# Mutating a nanobody against a Pseudomonas carboxypeptidase regulatory-like domain

The nanobody covered a surface of β-strands and adjoining loops, where a hydrophobic patch lay among serines, threonines and asparagines, with an arginine to one side. The target was a carboxypeptidase regulatory-like domain-containing protein from Pseudomonas.

Target sequence: MKSPKHLFLTLPLIATLAGCMNISGVVRDKPTGNPISSASVTINNVSATTNAMGAYNLTGPFIPSHVIFVNAPGYNIYTKSVGKEQIHDIELVPRQ

Starting nanobody: QVQLQESGGGLVQAGGSLRLSCTTSGFTDGAKISSWFRQAPGEEREFVGAIRIADGYTDYADSVKGRFTISRDNAKNTFYLQMNSLKTEDTAVYYCARLYRIGPGRDQIVWGQGTQVTVSS

Here is the predicted structure of the unmutated complex.
Amino acid sequence: MKSPKHLFLTLPLIATLAGCMNISGVVRDKPTGNPISSASVTINNVSATTNAMGAYNLTGPFIPSHVIFVNAPGYNIYTKSVGKEQIHDIELVPRQ
Amino acid sequence: QVQLQESGGGLVQAGGSLRLSCTTSGFTDGAKISSWFRQAPGEEREFVGAIRIADGYTDYADSVKGRFTISRDNAKNTFYLQMNSLKTEDTAVYYCARLYRIGPGRDQIVWGQGTQVTVSS
């Protein structure tokens, strides 16, 4: 006999499309490939600042239609849908 | 608590113009970026344009450059999207969004509820 809590566990996992996701990556200067530190990466109410290697990590109840905002002084604003990928490596274009 | 509300959407002929407004209510301190997005049926929400509050830098999607302009009226807590030379492919629900600093190292995006723009040929 399967226990009722096995059925309950599978139903909640299937019914929740907005589960917690890890979104991570590196933010780089597009012309040089150099990492950009202190860039702000934000999805909804969750944000992180890139470290000295340009790395960031965000965890939250993200869905593919949510939007990643990346902002750094001296660069164009970057936006992209979260989509299905968990790793987003971002290249920022310097402001002319 | 910050809230955004779009207005000014509607039906317009191709080649025409329309101006959208985004009115902000609540505490507005810490605003960093004011932006516009749009979403057509069955499509992902796409970036239209933004203005960075600190330096006034504006950026636009290639598909709207030269036709759309973002402006602001800080006295009215409102920013705008002027849409000229409209095309049928500009038909979408338009959303305003603002990026706020809400604490040290913490930002938040606040979205409006959207306004429909329909461009008829």
């Amino acid at each position: 006999m399967k226990s009722p809590k096995h059925l309950f566990l599978t139903l909640p996992l299937i019914a929740t499309l907005a589960g917690c996701m890890n979104i991570s990556g590196v933010v780089r200067d597009k012309p040089t490939g150099n990492p950009i530190s202190s860039a702000s990466v934000t999805i909804n109410n969750v944000s992180a600042t890139t470290n000295a290697m340009g790395a960031y990590n965000l965890t939250g109840p993200f869905i593919p239609s949510h939007v990643i905002f990346v902002n750094a002084p001296g660069y164009n604003i970057y936006t992209k849908s979260v989509g299905k990928e968990q790793i987003h490596d971002i290249e920022l274009v310097p402001r002319q | 608590q910050v809230q955004l509300q779009e207005s000014g959407g509607g039906l317009v002929q191709a080649g025409g113009s329309l101006r959208l407004s985004c009115t902000t209510s609540g505490f507005t301190d810490g605003a960093k970026i004011s932006s516009w997005f749009r979403q057509a049926p069955g499509e992902e929400r796409e970036f239209v344009g933004a203005i960075r509050i600190a330096d006034g830098y504006t950026d636009y999607a290639d598909s709207v450059k030269g036709r759309f302009t973002i402006s602001r009226d800080n006295a009215k807590n409102t920013f705008y999207l002027q849409m000229n030379s409209l095309k049928t492919e500009d038909t979408a629900v338009y959303y305003c969004a603002r990026l706020y600093r809400i604490g040290p190292g913490r930002d938040q995006i606040v979205w409006g509820q959207g306004t429909q723009v329909t461009v008829s040929s």

Every structure and effect on binding described here came from computation, not experiment. Residues are numbered sequentially along each chain, without an antibody numbering scheme.

At the start, the binder's framework lay over target V67, F69 and T79, CDR2 reached target N76 and R95, and CDR3 ran alongside target S40 through S47. Each round mutated the working design, the best so far, and was compared with it.

## Round 1: I109L

I109L in CDR3 was predicted to improve binding greatly and was kept. Leucine preserved the backbone hydrogen bond with target N44 and the packing against F69, but left T42 and I43. Binder L99 now reached target F69 and binder W111 hydrogen-bonded to target N44, while two other CDR3 contacts disappeared. Moving the side-chain branch away from the backbone may have let these neighbours settle better.

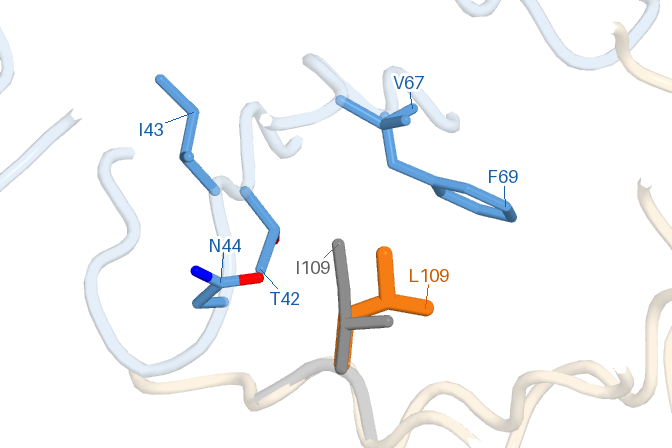
I109L, with the old side chain in gray, the new one in orange, and target T42, I43, N44, V67 and F69 in blue. The close-ups each come from a single predicted structure, whose polar contacts are dashed; only those that persist from model to model count as bonds in the text.

## Round 2: S35M

S35M in CDR1 was predicted to be severely damaging and was dropped. Serine had only grazed target F69. Methionine pressed against it, but binder F37 and L109 lost that ring, and binder R52 lost its hydrogen bond to target N71. The larger side chain probably crowded an occupied patch.

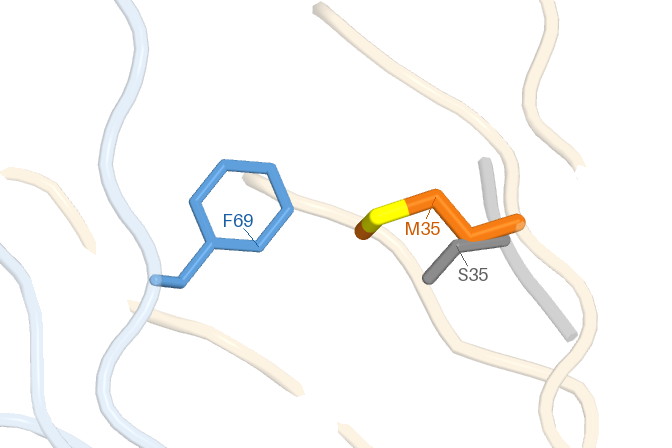
S35M beside target F69.

## Round 3: Y57F and R106Q

Together, Y57F in CDR2 and R106Q in CDR3 were predicted to be advantageous, and both were kept. Lacking a hydroxyl, phenylalanine gave up the hydrogen bond to target N76 but stayed against R95. Glutamine hydrogen-bonded to target S47, which arginine had only brushed, and the binder's G105 backbone bonded to target T49. Neither mutation could be credited alone.

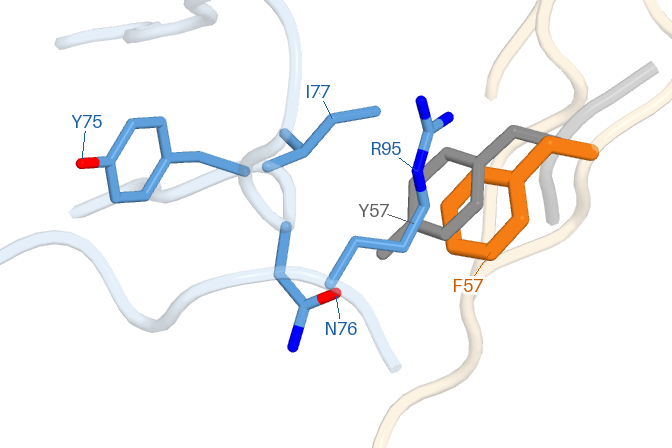
Y57F with target Y75, N76, I77 and R95.

## Round 4: G105T

Predicted binding was essentially unchanged by G105T in CDR3, so glycine stayed. Threonine lost the backbone hydrogen bond to target T49 and merely skimmed S47 and T49, suggesting that this bond contributed little.

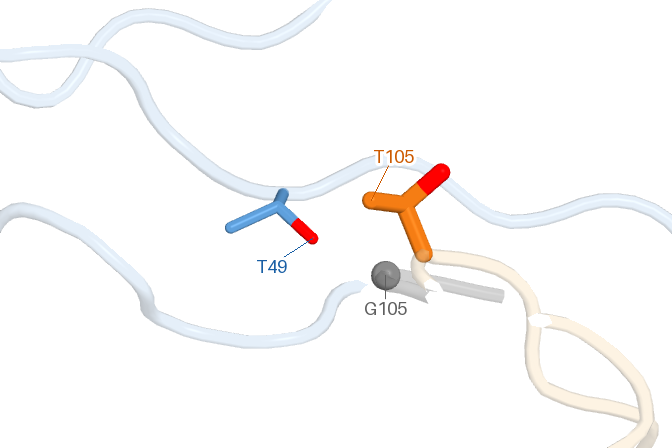
G105T near target T49.

## Round 5: F57Y and L109I

The reversions F57Y and L109I were predicted to impair binding sharply and were discarded. Tyrosine regained its hydrogen bond to target N76, and isoleucine its packing against target T42 and I43. However, binder R45 left target V67, and binder D59 and G105 lost hydrogen bonds to target I77 and T49, respectively. The local gains apparently came at the expense of the wider fit, though each mutation's share was unresolved.

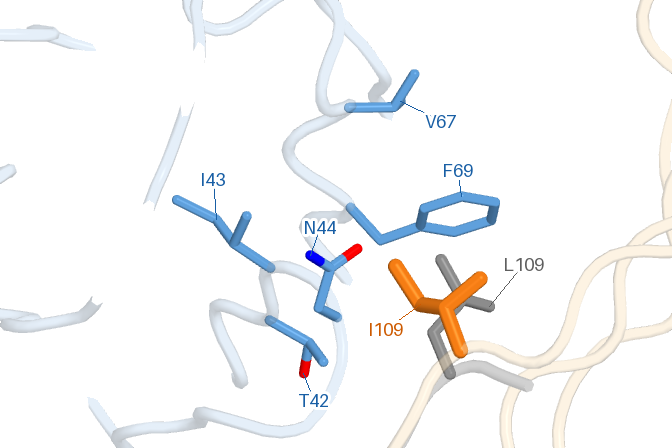
L109I with target T42, I43, N44, V67 and F69.

## Round 6: D107E

Lengthening a CDR3 acid through D107E was predicted to be damaging, and aspartate remained. Glutamate kept the hydrogen bonds to target S40 and S47 and added one to T42. Binder G105 lost its bond to target T49, but that loss had been harmless in round 4, so the contacts did not explain the result.

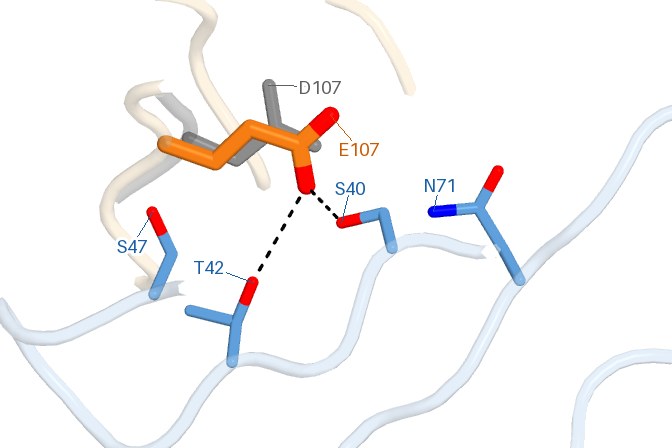
D107E with target S40, T42, S47 and N71.

## Round 7: Q106R and Q108L

The CDR3 pair Q106R and Q108L was predicted to be tolerated, without gain, and was not adopted. Arginine gave up the hydrogen bond to target S47, while leucine rested on target N45 as glutamine had. The lost bond seemed dispensable, unless leucine compensated for it.

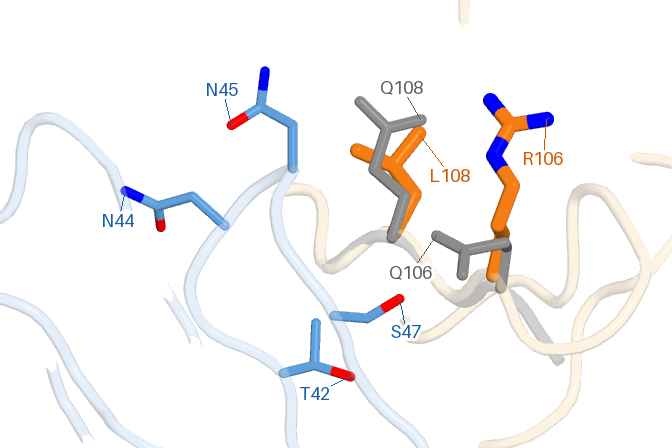
Q106R and Q108L with target T42, N44, N45 and S47.

## Round 8: D59A

D59A in CDR2 was predicted to impair binding severely and was rejected. Aspartate had lain against target N76 and hydrogen-bonded to the backbone of I77, whereas alanine made no lasting contact. A carboxylate is a good acceptor for a backbone amide, and this one probably anchored CDR2.

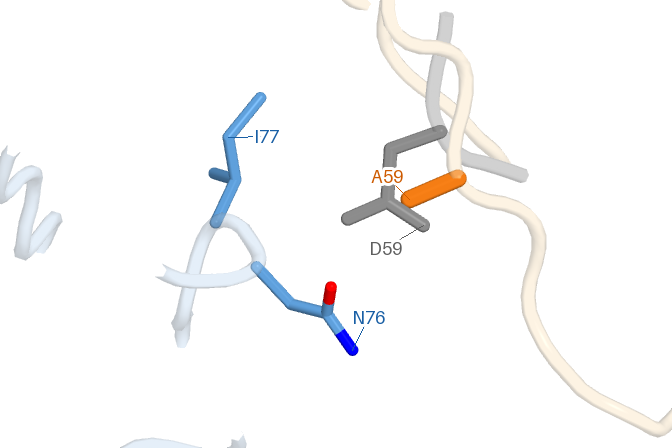
D59A with target N76 and I77.

## Round 9: R52Y

Predicted to improve binding, R52Y in CDR2 entered the working design. The binder's arginine had placed a positive charge near target R95. Tyrosine instead packed against target I77 and R95 and hydrogen-bonded to the backbone of Y75. Relief of repulsion and the added ring packing plausibly both helped.

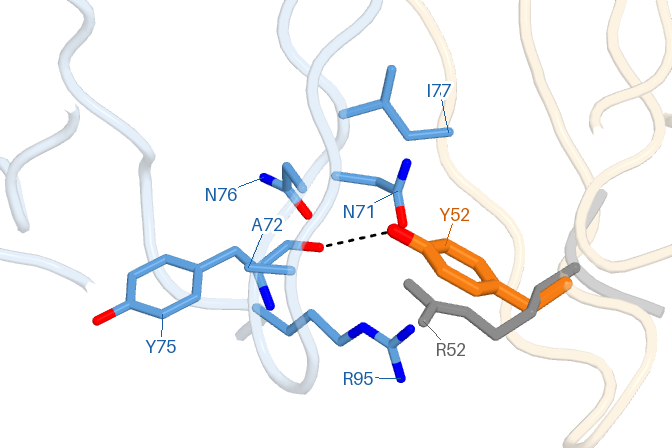
R52Y with target residues including Y75, I77 and R95.

## Round 10: L99Q

L99Q in CDR3 was predicted to be neutral and was set aside. Leucine had contacted target T42 and F69. Glutamine stayed against F69 and hydrogen-bonded to target S40, T42 and N71. Those bonds may only have repaid the cost of removing water from the amide.

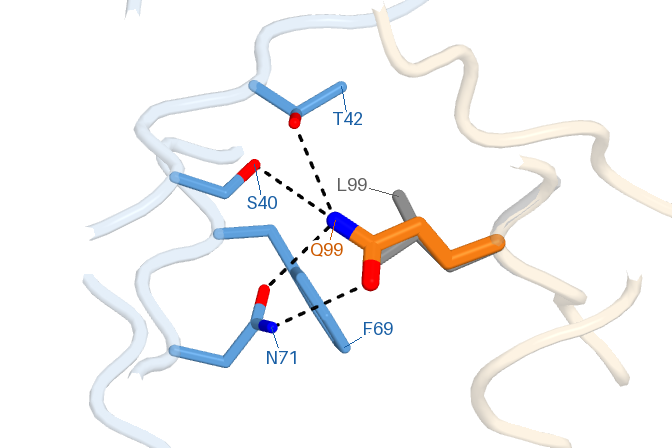
L99Q with target S40, T42, F69 and N71.

## Round 11: D107Q

D107Q left predicted binding about level and was not kept. Glutamine retained the backbone bond to target S47 and traded the hydrogen bond to S40 for bonds to T42 and N71. Since glutamine resembles glutamate in size, the penalty in round 6 may have come from extending a charge farther into the interface.

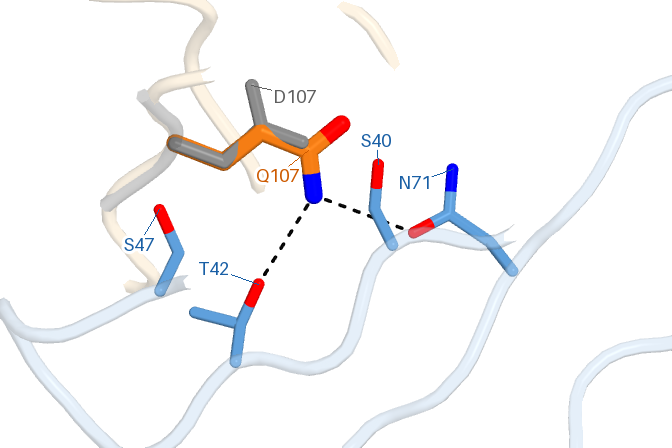
D107Q with target S40, T42, S47 and N71.

## Round 12: D107S

The smaller side chain of D107S was predicted to be tolerated, with no advantage over aspartate, which stayed. The hydrogen bond to target S40 vanished while the backbone bond to S47 persisted, suggesting that the side-chain bond was optional.

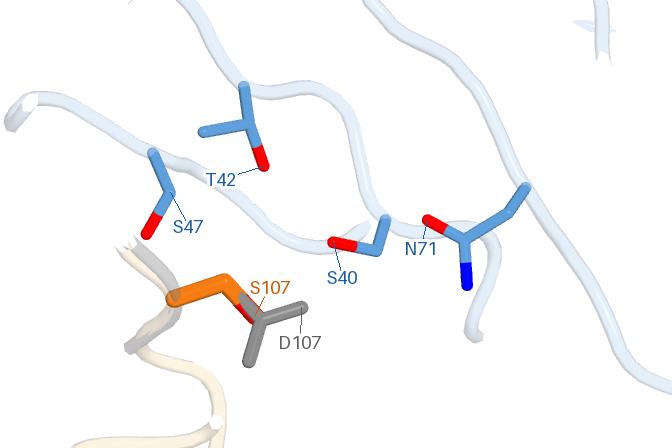
D107S with target S40, T42, S47 and N71.

## Round 13: L99M

No real change in binding was predicted for L99M, and leucine was retained. The similarly hydrophobic methionine covered the same target residues, T42 and F69. Binder I33 left target I77 and binder Y52 lost its bond to target Y75, at no evident cost.

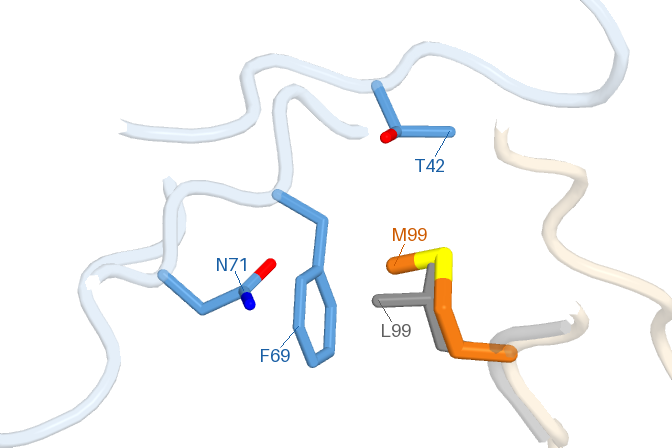
L99M with target T42, F69 and N71.

## Round 14: Y52F and F57L

In CDR2, Y52F with F57L was predicted to be neutral and was not carried forward. F52 could not hydrogen-bond to target Y75 but still lay against I77 and R95. Binder L57 scarcely reached target R95, and binder D55 lost its salt bridge to that arginine. The ring at binder position 52 thus seemed more important than its hydroxyl.

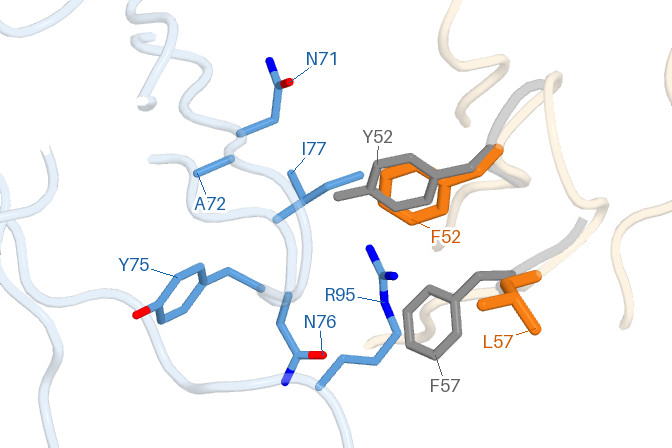
Y52F and F57L with target residues including Y75, I77 and R95.

## Round 15: D107L and Q108D

Shifting the CDR3 charge with D107L and Q108D was predicted to be tolerated, leaving the working design as it was. Leucine lost the hydrogen bond to target S40 but kept the backbone bond to S47, which needs no polar side chain. Aspartate took over glutamine's contact with target N45.

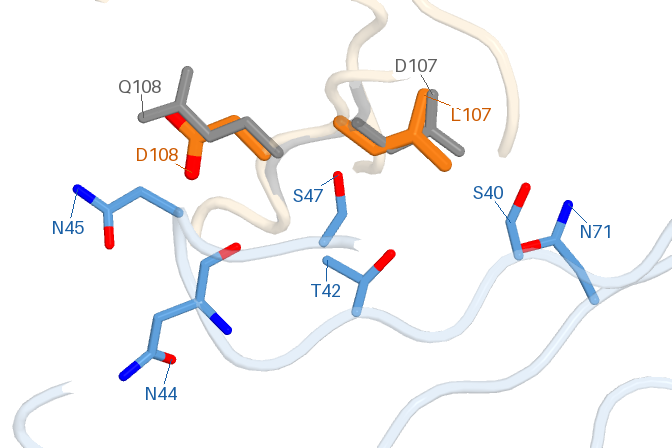
D107L and Q108D with target residues including S40, N45 and S47.

## Round 16: Q108Y

Q108Y was predicted neither to improve nor to impair binding and was left out. Tyrosine leaned on target N45 just as glutamine had, and its ring found no additional partner.

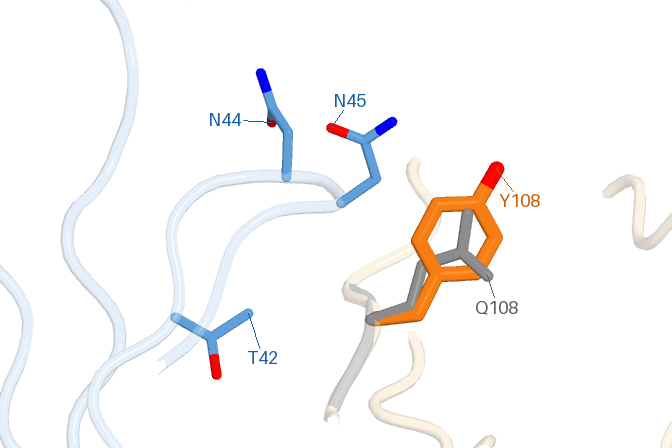
Q108Y with target T42, N44 and N45.

## Round 17: Q108M

For Q108M the prediction was neutral, so glutamine remained. Methionine also rested against target N45, a contact that appeared indifferent to side-chain chemistry.

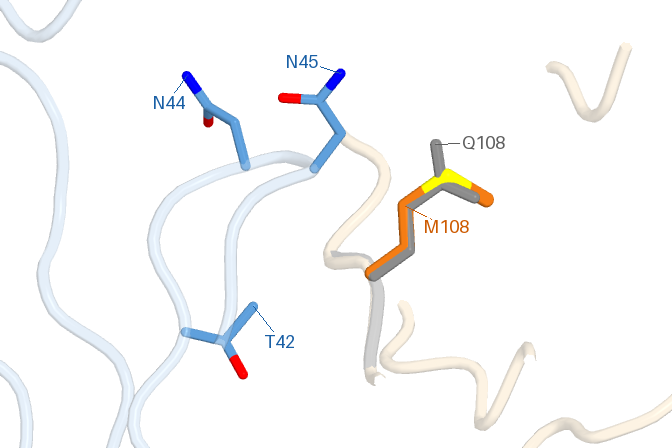
Q108M with target T42, N44 and N45.

## The final design: R52Y, Y57F, R106Q and I109L

The best design was the one reached in round 9. It was predicted to bind far better than the starting nanobody, and its interface was modelled with confidence.

Final nanobody: QVQLQESGGGLVQAGGSLRLSCTTSGFTDGAKISSWFRQAPGEEREFVGAIYIADGFTDYADSVKGRFTISRDNAKNTFYLQMNSLKTEDTAVYYCARLYRIGPGQDQLVWGQGTQVTVSS

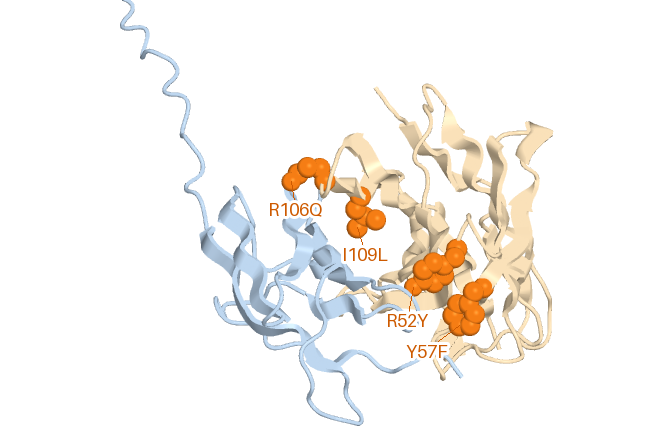
The final complex, with the target in pale blue, the binder in pale orange and the side chains that differ from the start as orange spheres.

## What this target wants from a binder

The predictions favored hydrophobic cover over target V67, F69, I77 and T79, supplied largely by binder I33, F37, F47, L99, L109 and W111. Of these, only 99 and 109 were varied. Position 109 strongly preferred leucine to isoleucine, while 99 accepted leucine, methionine or glutamine. Nearby, binder position 35 did much better with a small serine than with methionine.

In CDR2, the predictions favored aspartate at 59 to bond with the backbone of target I77, and an uncharged aromatic ring at 52 beside target R95. Binder F57 and Q106 were advantageous as a pair, though neither appeared essential. In CDR3, backbone hydrogen bonds from 107 and 109 to target S47 and N44 persisted throughout, and the side chains at 107 and 108 had considerable freedom.

The predictions argued against bulk at binder position 35, arginine at 52, trimming 59 to alanine, glutamate at 107 and isoleucine at 109. Extra hydrogen bonds alone were no reliable route to better predicted binding.